Questions on a nanobody and its site on the Cas2 endonuclease

An aspartate stands in a loop at the edge of this site, and its negative charge invites a positive or hydrogen-bonding partner. It belongs to the CRISPR-associated endonuclease Cas2 from Vibrio alfacsensis, a protein of the machinery that helps bacteria store fragments of invading DNA. The binder is a nanobody. Everything said here about structure and binding is computed, and nothing has been measured.

Target sequence: MLVLACFDIEDDKTRRQVGHLLGGYGDRVQRSVFEVLFKNPQECKKVFDDLMNIIDDGDDLRFYPLCKRCADKAVGSIENPGDLNRPLVI
Starting binder sequence: QVQLQESGGGLVQAGGSLRLSCAASGSDFIFKRMGWYRQAPGKLRELVAAITGNGKTEYADSVKGRFTISRDNAKNTVYLQMNSLKAEDTAVYYCNAIYKSGYDEYEYWGQGTQVTVSS

Computed backbone of the complex, before any changes:
């Protein structure tokens, strides 16, 4: 389950904590954007809930699930954005 | 089933120190807030200290500068370092944790640990 995780977090320590947690599931592709891969919707919900318990009121956290067909059509200035077949660090 | 287990209570002389621990078991949750409350005989339960998921702390005025709350994310444990203890610190100390999931809020309490400060 590929997800585009985007955040806007004011506090630097909190922002690093969010980035560190998301780094366990995927790669940072922009400053506040991760492409993450979850095993199933339950893992996605658990990770989102944990991040919501880290951030402050007024911080913004968004998960956008990407289907394979949509991800295969992604374009960018960097080769193969949203590539579901890219190697994952295990 | 989430369970909170306090430890580190006991009898200590005034001016002494204790370190309370509270371990959460039965989950790997990141709690929105963990903390300590205390209740002395004949008194209402009161907040002592709390720490959020991002490490922000809150203290009761009566303990500022003497008590320090900290959190170990890897052990899912919260600590209360209590220094310069006074007789008025004598109470049962309760661990508390709050987990939020969507619109739901889950609150958990430990069974409490007795802290007694003697003259």
């Amino acid at each position: 389950m590929l997800v585009l995780a985007c955040f806007d977090i004011e506090d630097d320590k909190t922002r690093r904590q969010v980035g560190h947690l998301l780094g366990g599931y995927g790669d940072r592709v922009q400053r506040s954007v991760f492409e993450v891969l979850f095993k199933n919707p339950q893992e996605c919900k658990k990770v989102f809930d944990d991040l919501m318990n880290i951030i402050d009121d007024g911080d913004d956290l968004r998960f956008y699930p990407l289907c394979k067909r949509c991800a295969d059509k992604a374009v960018g200035s960097i080769e193969n954005p949203g590539d579901l077949n890219r190697p994952l660090v295990i | 089933q989430v369970q909170l287990q306090e430890s580190g209570g006991g009898l200590v002389q005034a001016g002494g120190s204790l370190r309370l621990s509270c371990a959460a078991s039965g989950s790997d949750f990141i709690f929105k807030r963990m903390g300590w409350y205390r209740q002395a005989p004949g008194k209402l339960r009161e907040l002592v200290a709390a720490i959020t998921g991002n490490g922000k702390t809150e203290y009761a005025d009566s303990v500022k500068g003497r008590f320090t709350i900290s959190r170990d994310n890897a052990k899912n444990t919260v600590y209360l370092q209590m220094n310069s203890l006074k007789a008025e610190d004598t109470a049962v100390y309760y661990c508390n944790a709050i987990y939020k999931s969507g619109y739901d809020e889950y609150e958990y309490w430990g069974q409490g640990t007795q802290v007694t400060v003697s003259s």

Residues are numbered sequentially along each chain as shown. The aspartate is the target's Asp56. Around it lie helices carrying Lys13, Thr14, Gln17, Lys45, Lys46, Asp49, Asp50, Asn53 and Ile54, so the surface mixes both charges with a few greasy patches. In the starting model, binder Lys56 forms a salt bridge with target Asp56, binder Asp28 forms one with target Lys46, and binder Asn54 and Ser101 add side-chain hydrogen bonds. The starting design is the first incumbent, and each variant below is compared with the incumbent of its moment.

Does Asn54Arg, in CDR2, strengthen the binding of the binder to the target?
Prediction: No, binding gets weaker, and the starting design remains the incumbent. Asn54 hydrogen-bonds to the side chains of target Thr14 and Asp56 and to the backbone of Ile54, and it also packs against Thr14 and Ile54. The model does not place Arg54 reliably, so its new contacts are unknown. A likely reason is size: arginine is much longer than the compact amide it replaces, and its positive charge near Asp56 does not make up for that.

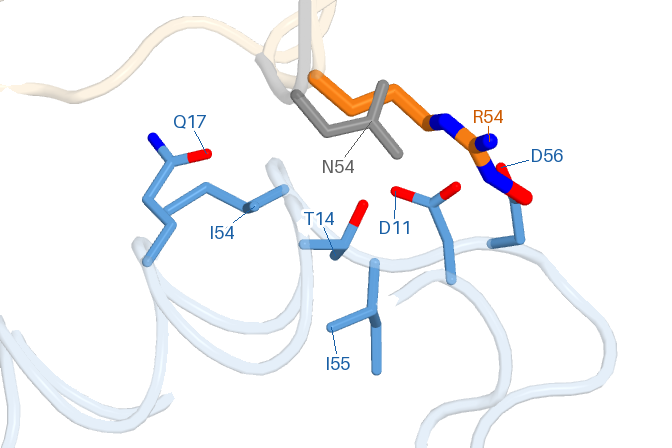
Close-up of Asn54Arg, with the old side chain in gray, the new one in orange and target residues, including Thr14, Ile54 and Asp56, in blue. Dashes in these pictures mark polar contacts in a single prediction; a bond that most other predictions lack is treated as absent in the text.

Judge the Phe31His + Asn54Phe variant, which changes CDR1 and CDR2 together: does binding to the target drop?
Prediction: Yes, it drops by a wide margin, and the incumbent is kept. Phe31 makes only slight contact with target Asn53, whereas Asn54 holds the hydrogen bonds to Thr14, Asp56 and the backbone of Ile54. Neither new side chain has a trustworthy position in the model. Phenylalanine cannot hydrogen-bond through its side chain, which probably hurts at position 54, but the two mutations are not separated here.

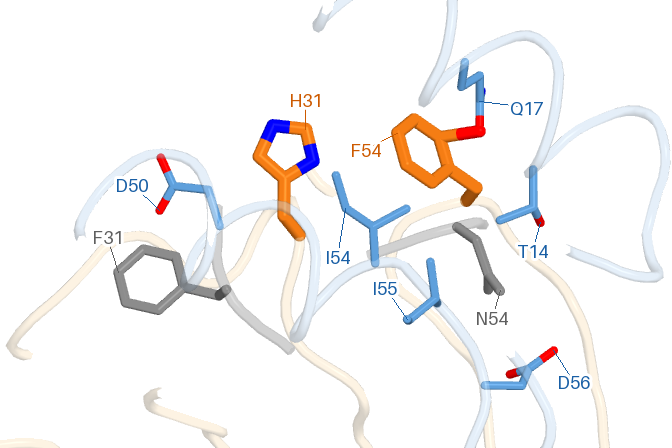
Close-up of Phe31His and Asn54Phe, with target residues including Thr14, Asp50, Ile54 and Asp56.

I'd be much obliged if you could tell me whether Lys56Asp + Ser101Pro, in CDR2 and CDR3, improves the affinity of this binder for the target.
Prediction: No, affinity drops heavily, and the incumbent stands. Lys56 has its salt bridge with target Asp56, and Ser101 hydrogen-bonds to target Lys45 and Asp49. The replacements cannot be located with confidence. Plausibly, an aspartate at position 56 repels the target's own aspartate, while proline has no polar side chain to stand in for serine. How much each mutation contributes is unknown.

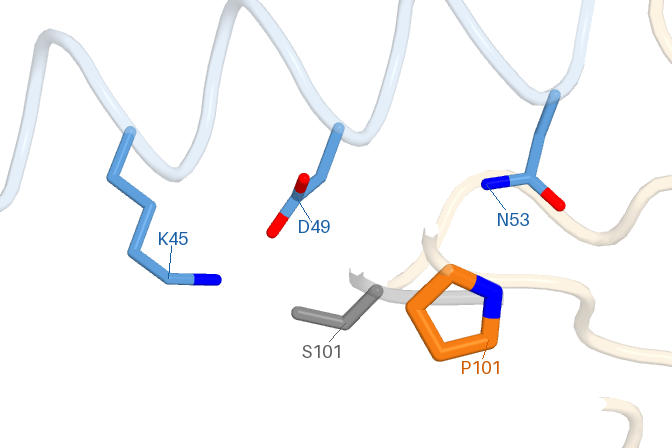
Close-up of Ser101Pro, with target residues Lys45, Asp49 and Asn53.

True or false: Phe29Tyr + Lys56Met, in CDR1 and CDR2, would cost the binder some of its binding to the target.
Prediction: True, binding is lost, and the incumbent does not change. Phe29 sits lightly against target Asp50, and Tyr29 does much the same while also grazing Lys46. At position 56 the change is greater: the salt bridge with target Asp56 gives way to a faint touch from methionine. Methionine carries no charge to pair with the aspartate, which may explain the loss, although the pair was only tried together.

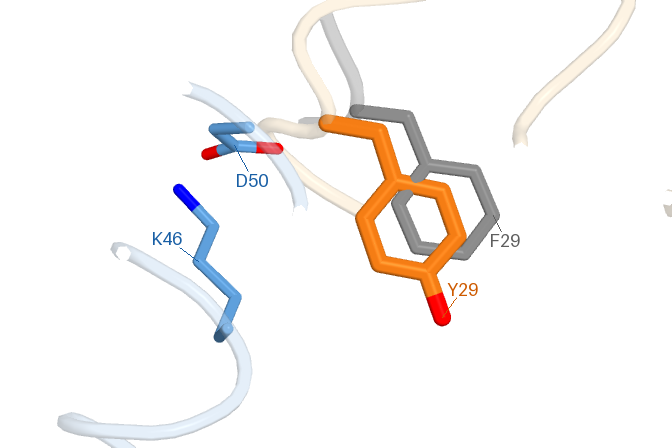
Close-up of Phe29Tyr, with target residues Lys46 and Asp50.

Should Asp28Gln + Asn54Tyr, in CDR1 and CDR2, go into the affinity-maturation round?
Prediction: No; it seems to undermine binding severely, so the incumbent stays in place. Asp28 forms the salt bridge with target Lys46, and Asn54 makes its cluster of hydrogen bonds around Thr14, Ile54 and Asp56. The model gives no dependable placement for either new residue. Glutamine is neutral and cannot keep the salt bridge, and tyrosine is far bulkier than asparagine; either could be responsible, or both.

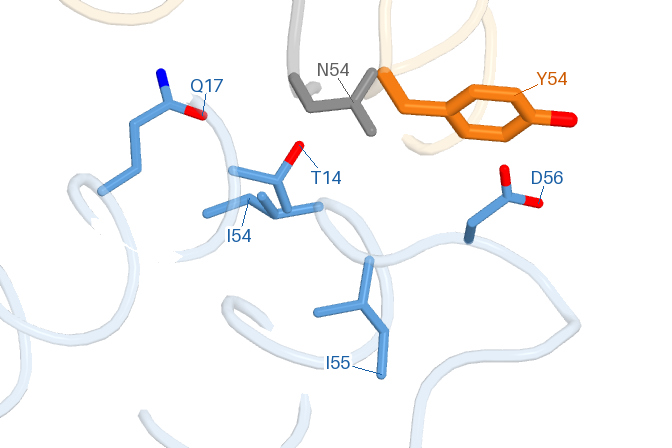
Close-up of Asn54Tyr, with target residues including Thr14, Gln17, Ile54 and Asp56.

Does Tyr99Pro, in CDR3, strengthen the binding of the binder to the target?
Prediction: No, binding gets much weaker, and the starting design is still the incumbent. Tyr99 lays its side chain against target Asn53. Where Pro99 ends up is uncertain in the model, so no replacement contact can be named. Proline is small and nonpolar, and it probably cannot cover the surface that the larger tyrosine reaches.

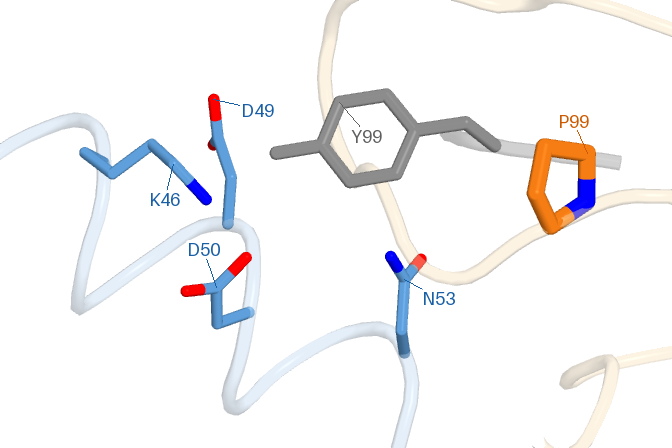
Close-up of Tyr99Pro, with target residues Lys46, Asp49, Asp50 and Asn53.

Judge the Asp28Tyr variant, a single change in CDR1: does binding to the target drop?
Prediction: No, it holds steady, though with no gain the incumbent is retained. The salt bridge between Asp28 and target Lys46 disappears, and the backbone of Tyr28 hydrogen-bonds to Lys46 instead. That new bond may offset the lost charge pairing, which would mean the salt bridge is not indispensable here.

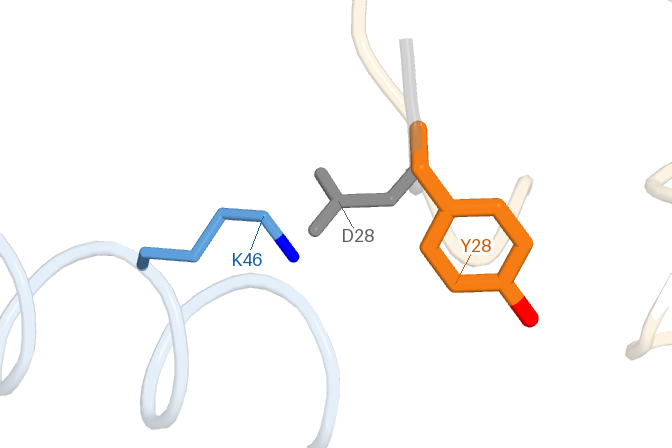
Close-up of Asp28Tyr, with target residue Lys46.

I'd be much obliged if you could tell me whether Ile30Tyr, also in CDR1, improves the affinity of this binder for the target.
Prediction: No, affinity is steady, and the incumbent is not replaced. Ile30 packs against target Asp50 and Ile54, while its backbone hydrogen-bonds to Asp50 and Asn53. Tyr30 keeps all of this and reaches Leu21 as well. The extra contact brings no predicted benefit, and the contacts do not show why.

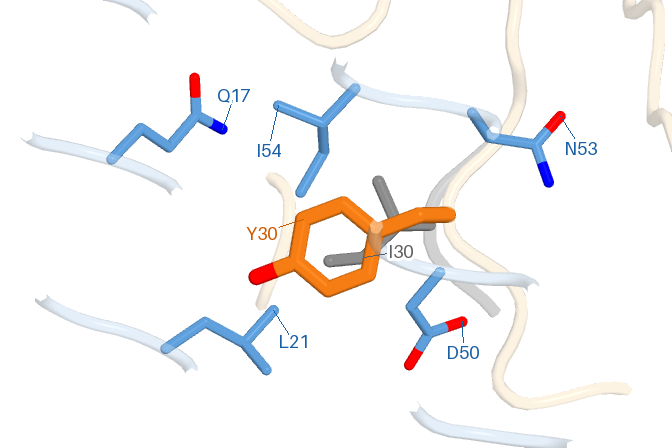
Close-up of Ile30Tyr, with target residues Gln17, Leu21, Asp50, Asn53 and Ile54.

True or false: Lys32Arg + Gly53Leu, in CDR1 and CDR2, would cost the binder some of its binding to the target.
Prediction: True, a great deal of binding is lost, and the incumbent carries on. Lys32 packs on target Asn53, and its side chain hydrogen-bonds to the backbone of Ile55. Gly53 hydrogen-bonds to target Gln17 through its own backbone. Neither replacement settles into a pose that can be trusted. Leucine adds bulk where glycine has no side chain at all, which may crowd the contact, but the arginine could also contribute.

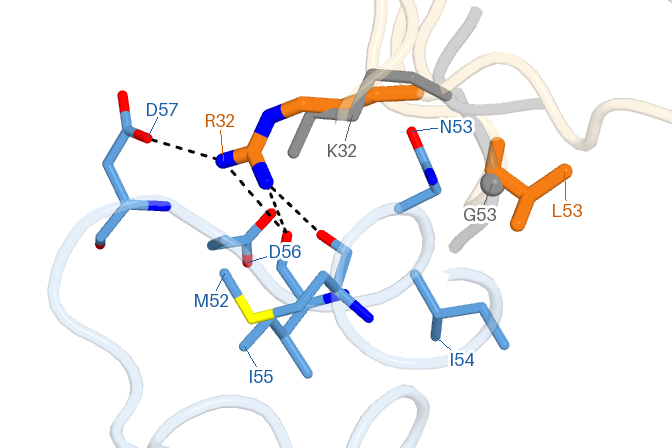
Close-up of Lys32Arg and Gly53Leu, with target residues including Asn53, Ile54, Ile55 and Asp56.

Should Gly55Asp, in CDR2, go into the affinity-maturation round?
Prediction: Yes; it seems to boost binding, and the variant carrying Asp55 becomes the new incumbent. Neither Gly55 nor Asp55 has a lasting contact with the target in this comparison. The one gain is elsewhere, where the backbone of binder Lys32 now hydrogen-bonds to target Asn53. The contacts do not clearly explain the improvement, though a negative charge may be welcome in the general neighborhood of the target's lysines.

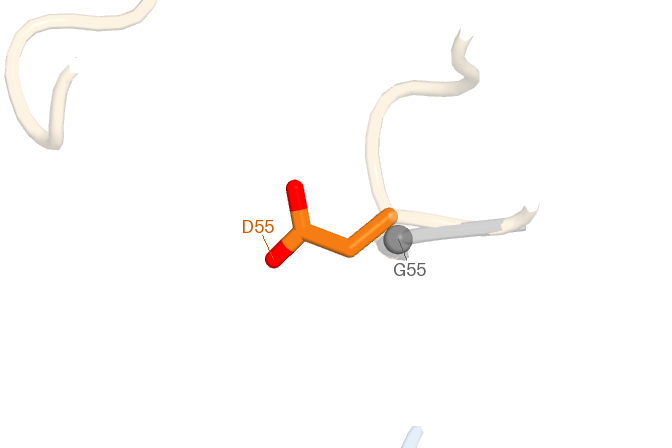
Close-up of Gly55Asp, where no target residue is close enough to be drawn.

Does Asn54Lys, made on the Asp55 incumbent, strengthen the binding of the binder to the target?
Prediction: No, binding gets far weaker, and the Asp55 design remains the incumbent. Asn54 still has its hydrogen bonds to Thr14, Asp56 and the backbone of Ile54, together with its packing on Thr14 and Ile54. The model cannot say with any certainty where Lys54 goes. Lysine could in principle pair with target Asp56, so its length and the loss of the short amide are the likelier problem.

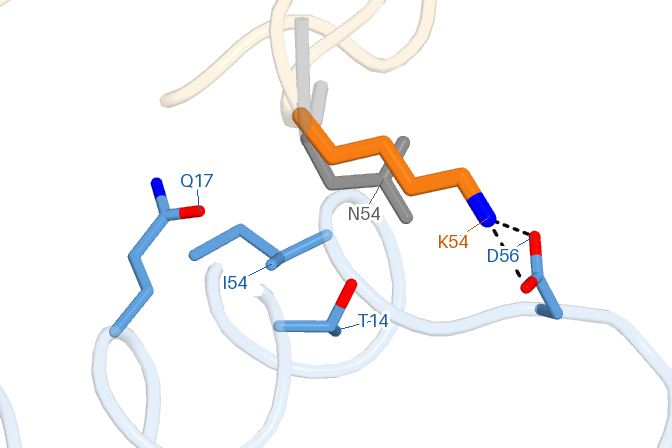
Close-up of Asn54Lys, with target residues Thr14, Gln17, Ile54 and Asp56.

Judge the Lys56Arg + Tyr103Ser variant, in CDR2 and CDR3: does binding to the target drop?
Prediction: No, it climbs, and this variant takes over as the incumbent. Arg56 preserves the salt bridge with target Asp56, as expected when one positive side chain replaces another. Position 103 has no steady target contact before or after. Elsewhere, Asp55 gains a salt bridge with target Lys13, Tyr99 a hydrogen bond to Asp50, and the backbone of Asp28 one to Lys46, while backbone hydrogen bonds from Lys32 to Asn53 and from Gly102 to Asp49 are lost. The gain belongs to the pair, since neither mutation was tried alone.

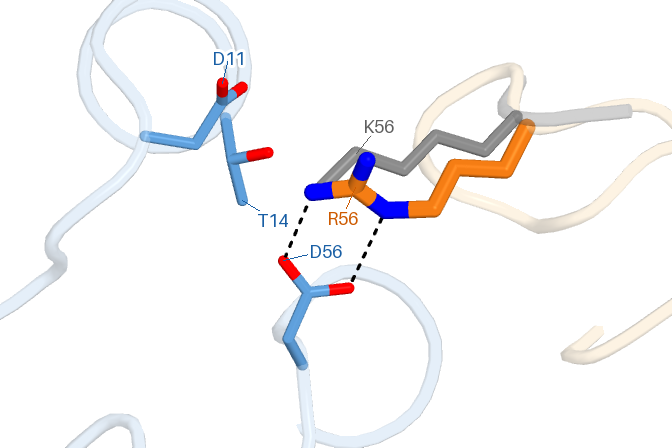
Close-up of Lys56Arg, with target residues Asp11, Thr14 and Asp56.

I'd be much obliged if you could tell me whether Tyr99Arg, in CDR3, improves the affinity of this binder for the target.
Prediction: Yes, affinity improves, and the Arg99 variant is the new incumbent. Tyr99 hydrogen-bonds to target Asp50 and packs on Asn53. Arg99 instead forms a salt bridge with Asp50 and packs on both Asp49 and Asp50. A positive charge beside two aspartates is a natural match, and that probably outweighs two backbone hydrogen bonds lost in CDR1, from Asp28 to Lys46 and from Ile30 to Asn53. The backbone of Lys32 regains its bond to Asn53.

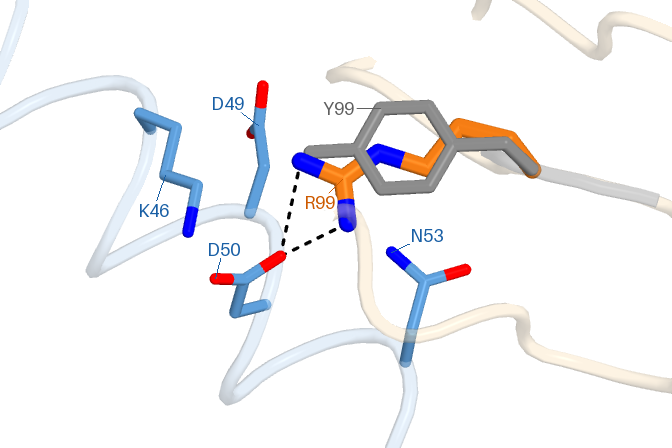
Close-up of Tyr99Arg, with target residues Lys46, Asp49, Asp50 and Asn53.

True or false: Asp28Arg + Ser101Met, in CDR1 and CDR3, would cost the binder some of its binding to the target.
Prediction: True, binding is lost, and the Arg99 design stays the incumbent. Asp28 gives up its salt bridge with target Lys46 for an arginine that merely grazes the same lysine. Ser101 gives up hydrogen bonds to Lys45 and Asp49 for a methionine that just brushes Asp49. Arg99 also loses its packing on Asp49 and Asp50. A new salt bridge from Arg56 to target Asp11 and a backbone bond from Gly102 to Asp49 do not compensate. Like charges at position 28 are one probable cause, but the pair hides each share.

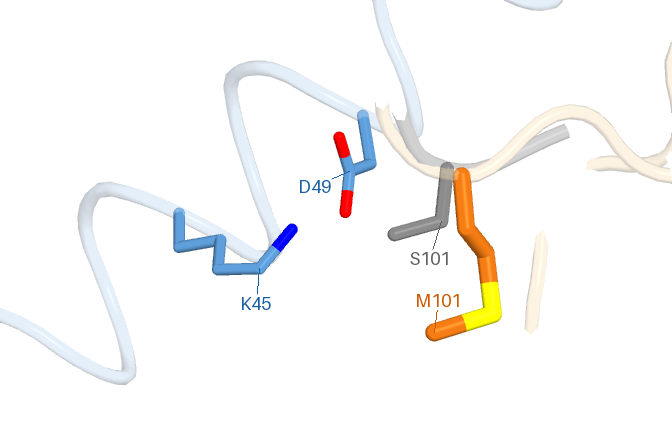
Close-up of Ser101Met, with target residues Lys45 and Asp49.

Should Gly53Arg, in CDR2, go into the affinity-maturation round?
Prediction: No; it seems to undermine binding badly, and the incumbent is unchanged. The backbone of Gly53 hydrogen-bonds to target Gln17. The arginine's position is too uncertain in the model to read any contact from it. The probable reason is bulk, because a long side chain now has to fit where glycine leaves the space empty.

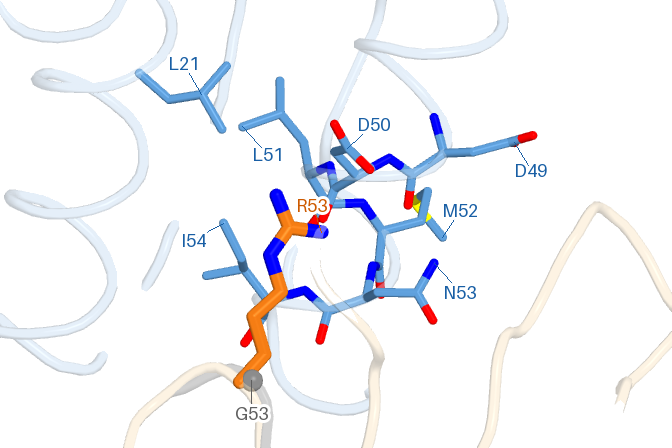
Close-up of Gly53Arg, laid onto the earlier design's pose, with target residues including Leu21, Asp50, Asn53 and Ile54.

Does Arg99Leu, in CDR3, strengthen the binding of the binder to the target?
Prediction: No, binding gets weaker, and the Arg99 design keeps its place. Arg99 has the salt bridge with target Asp50 and packs on Asp49 and Asp50, whereas Leu99 only skims Asn53. Backbone hydrogen bonds from Ile30 to Asn53 and from Gly102 to Asp49 appear but do not make up the difference. Leucine has no charge to offer the two aspartates, which is the likely reason.

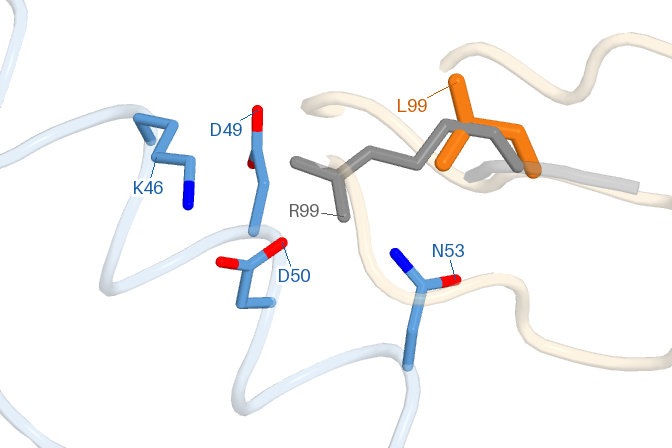
Close-up of Arg99Leu, with target residues Lys46, Asp49, Asp50 and Asn53.

Which design is best overall? It is the incumbent carrying Gly55Asp + Lys56Arg + Tyr99Arg + Tyr103Ser, and it is predicted to bind far better than the starting design.

Final binder sequence: QVQLQESGGGLVQAGGSLRLSCAASGSDFIFKRMGWYRQAPGKLRELVAAITGNDRTEYADSVKGRFTISRDNAKNTVYLQMNSLKAEDTAVYYCNAIRKSGSDEYEYWGQGTQVTVSS

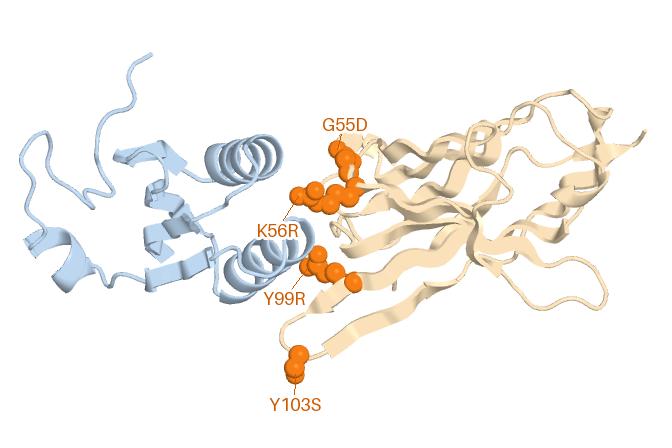
The whole final complex, with the target in pale blue, the binder in pale orange and the side chains that differ from the start as orange spheres.

What does this target want from a binder? The predictions favor positive side chains opposite its aspartates. At position 99, arginine facing target Asp49 and Asp50 does better than tyrosine, and better than the leucine that later replaces it; proline in place of the tyrosine does very badly. At position 56, a positive residue facing target Asp56 looks suitable. Arginine appears in an improved pair, while aspartate and methionine appear in weakened ones, so the evidence there is suggestive rather than isolated.

They also favor keeping what is small and well fitted. Asn54 is best left alone: arginine and lysine each fail as single mutations, and phenylalanine and tyrosine fail in pairs. Gly53 should stay free of a side chain, since arginine alone is very harmful and leucine fares no better alongside Lys32Arg. Ser101, with its hydrogen bonds to Lys45 and Asp49, seems worth keeping, though proline and methionine were tried there only with partners.

Some positions are more forgiving. Position 28 accepts tyrosine without predicted loss, while glutamine and arginine occur only in weakened pairs, and a positive charge facing target Lys46 is hard to recommend. Position 30 accepts either isoleucine or tyrosine. Aspartate at position 55 helps for reasons the contacts leave open, and the separate value of serine at position 103 is unknown.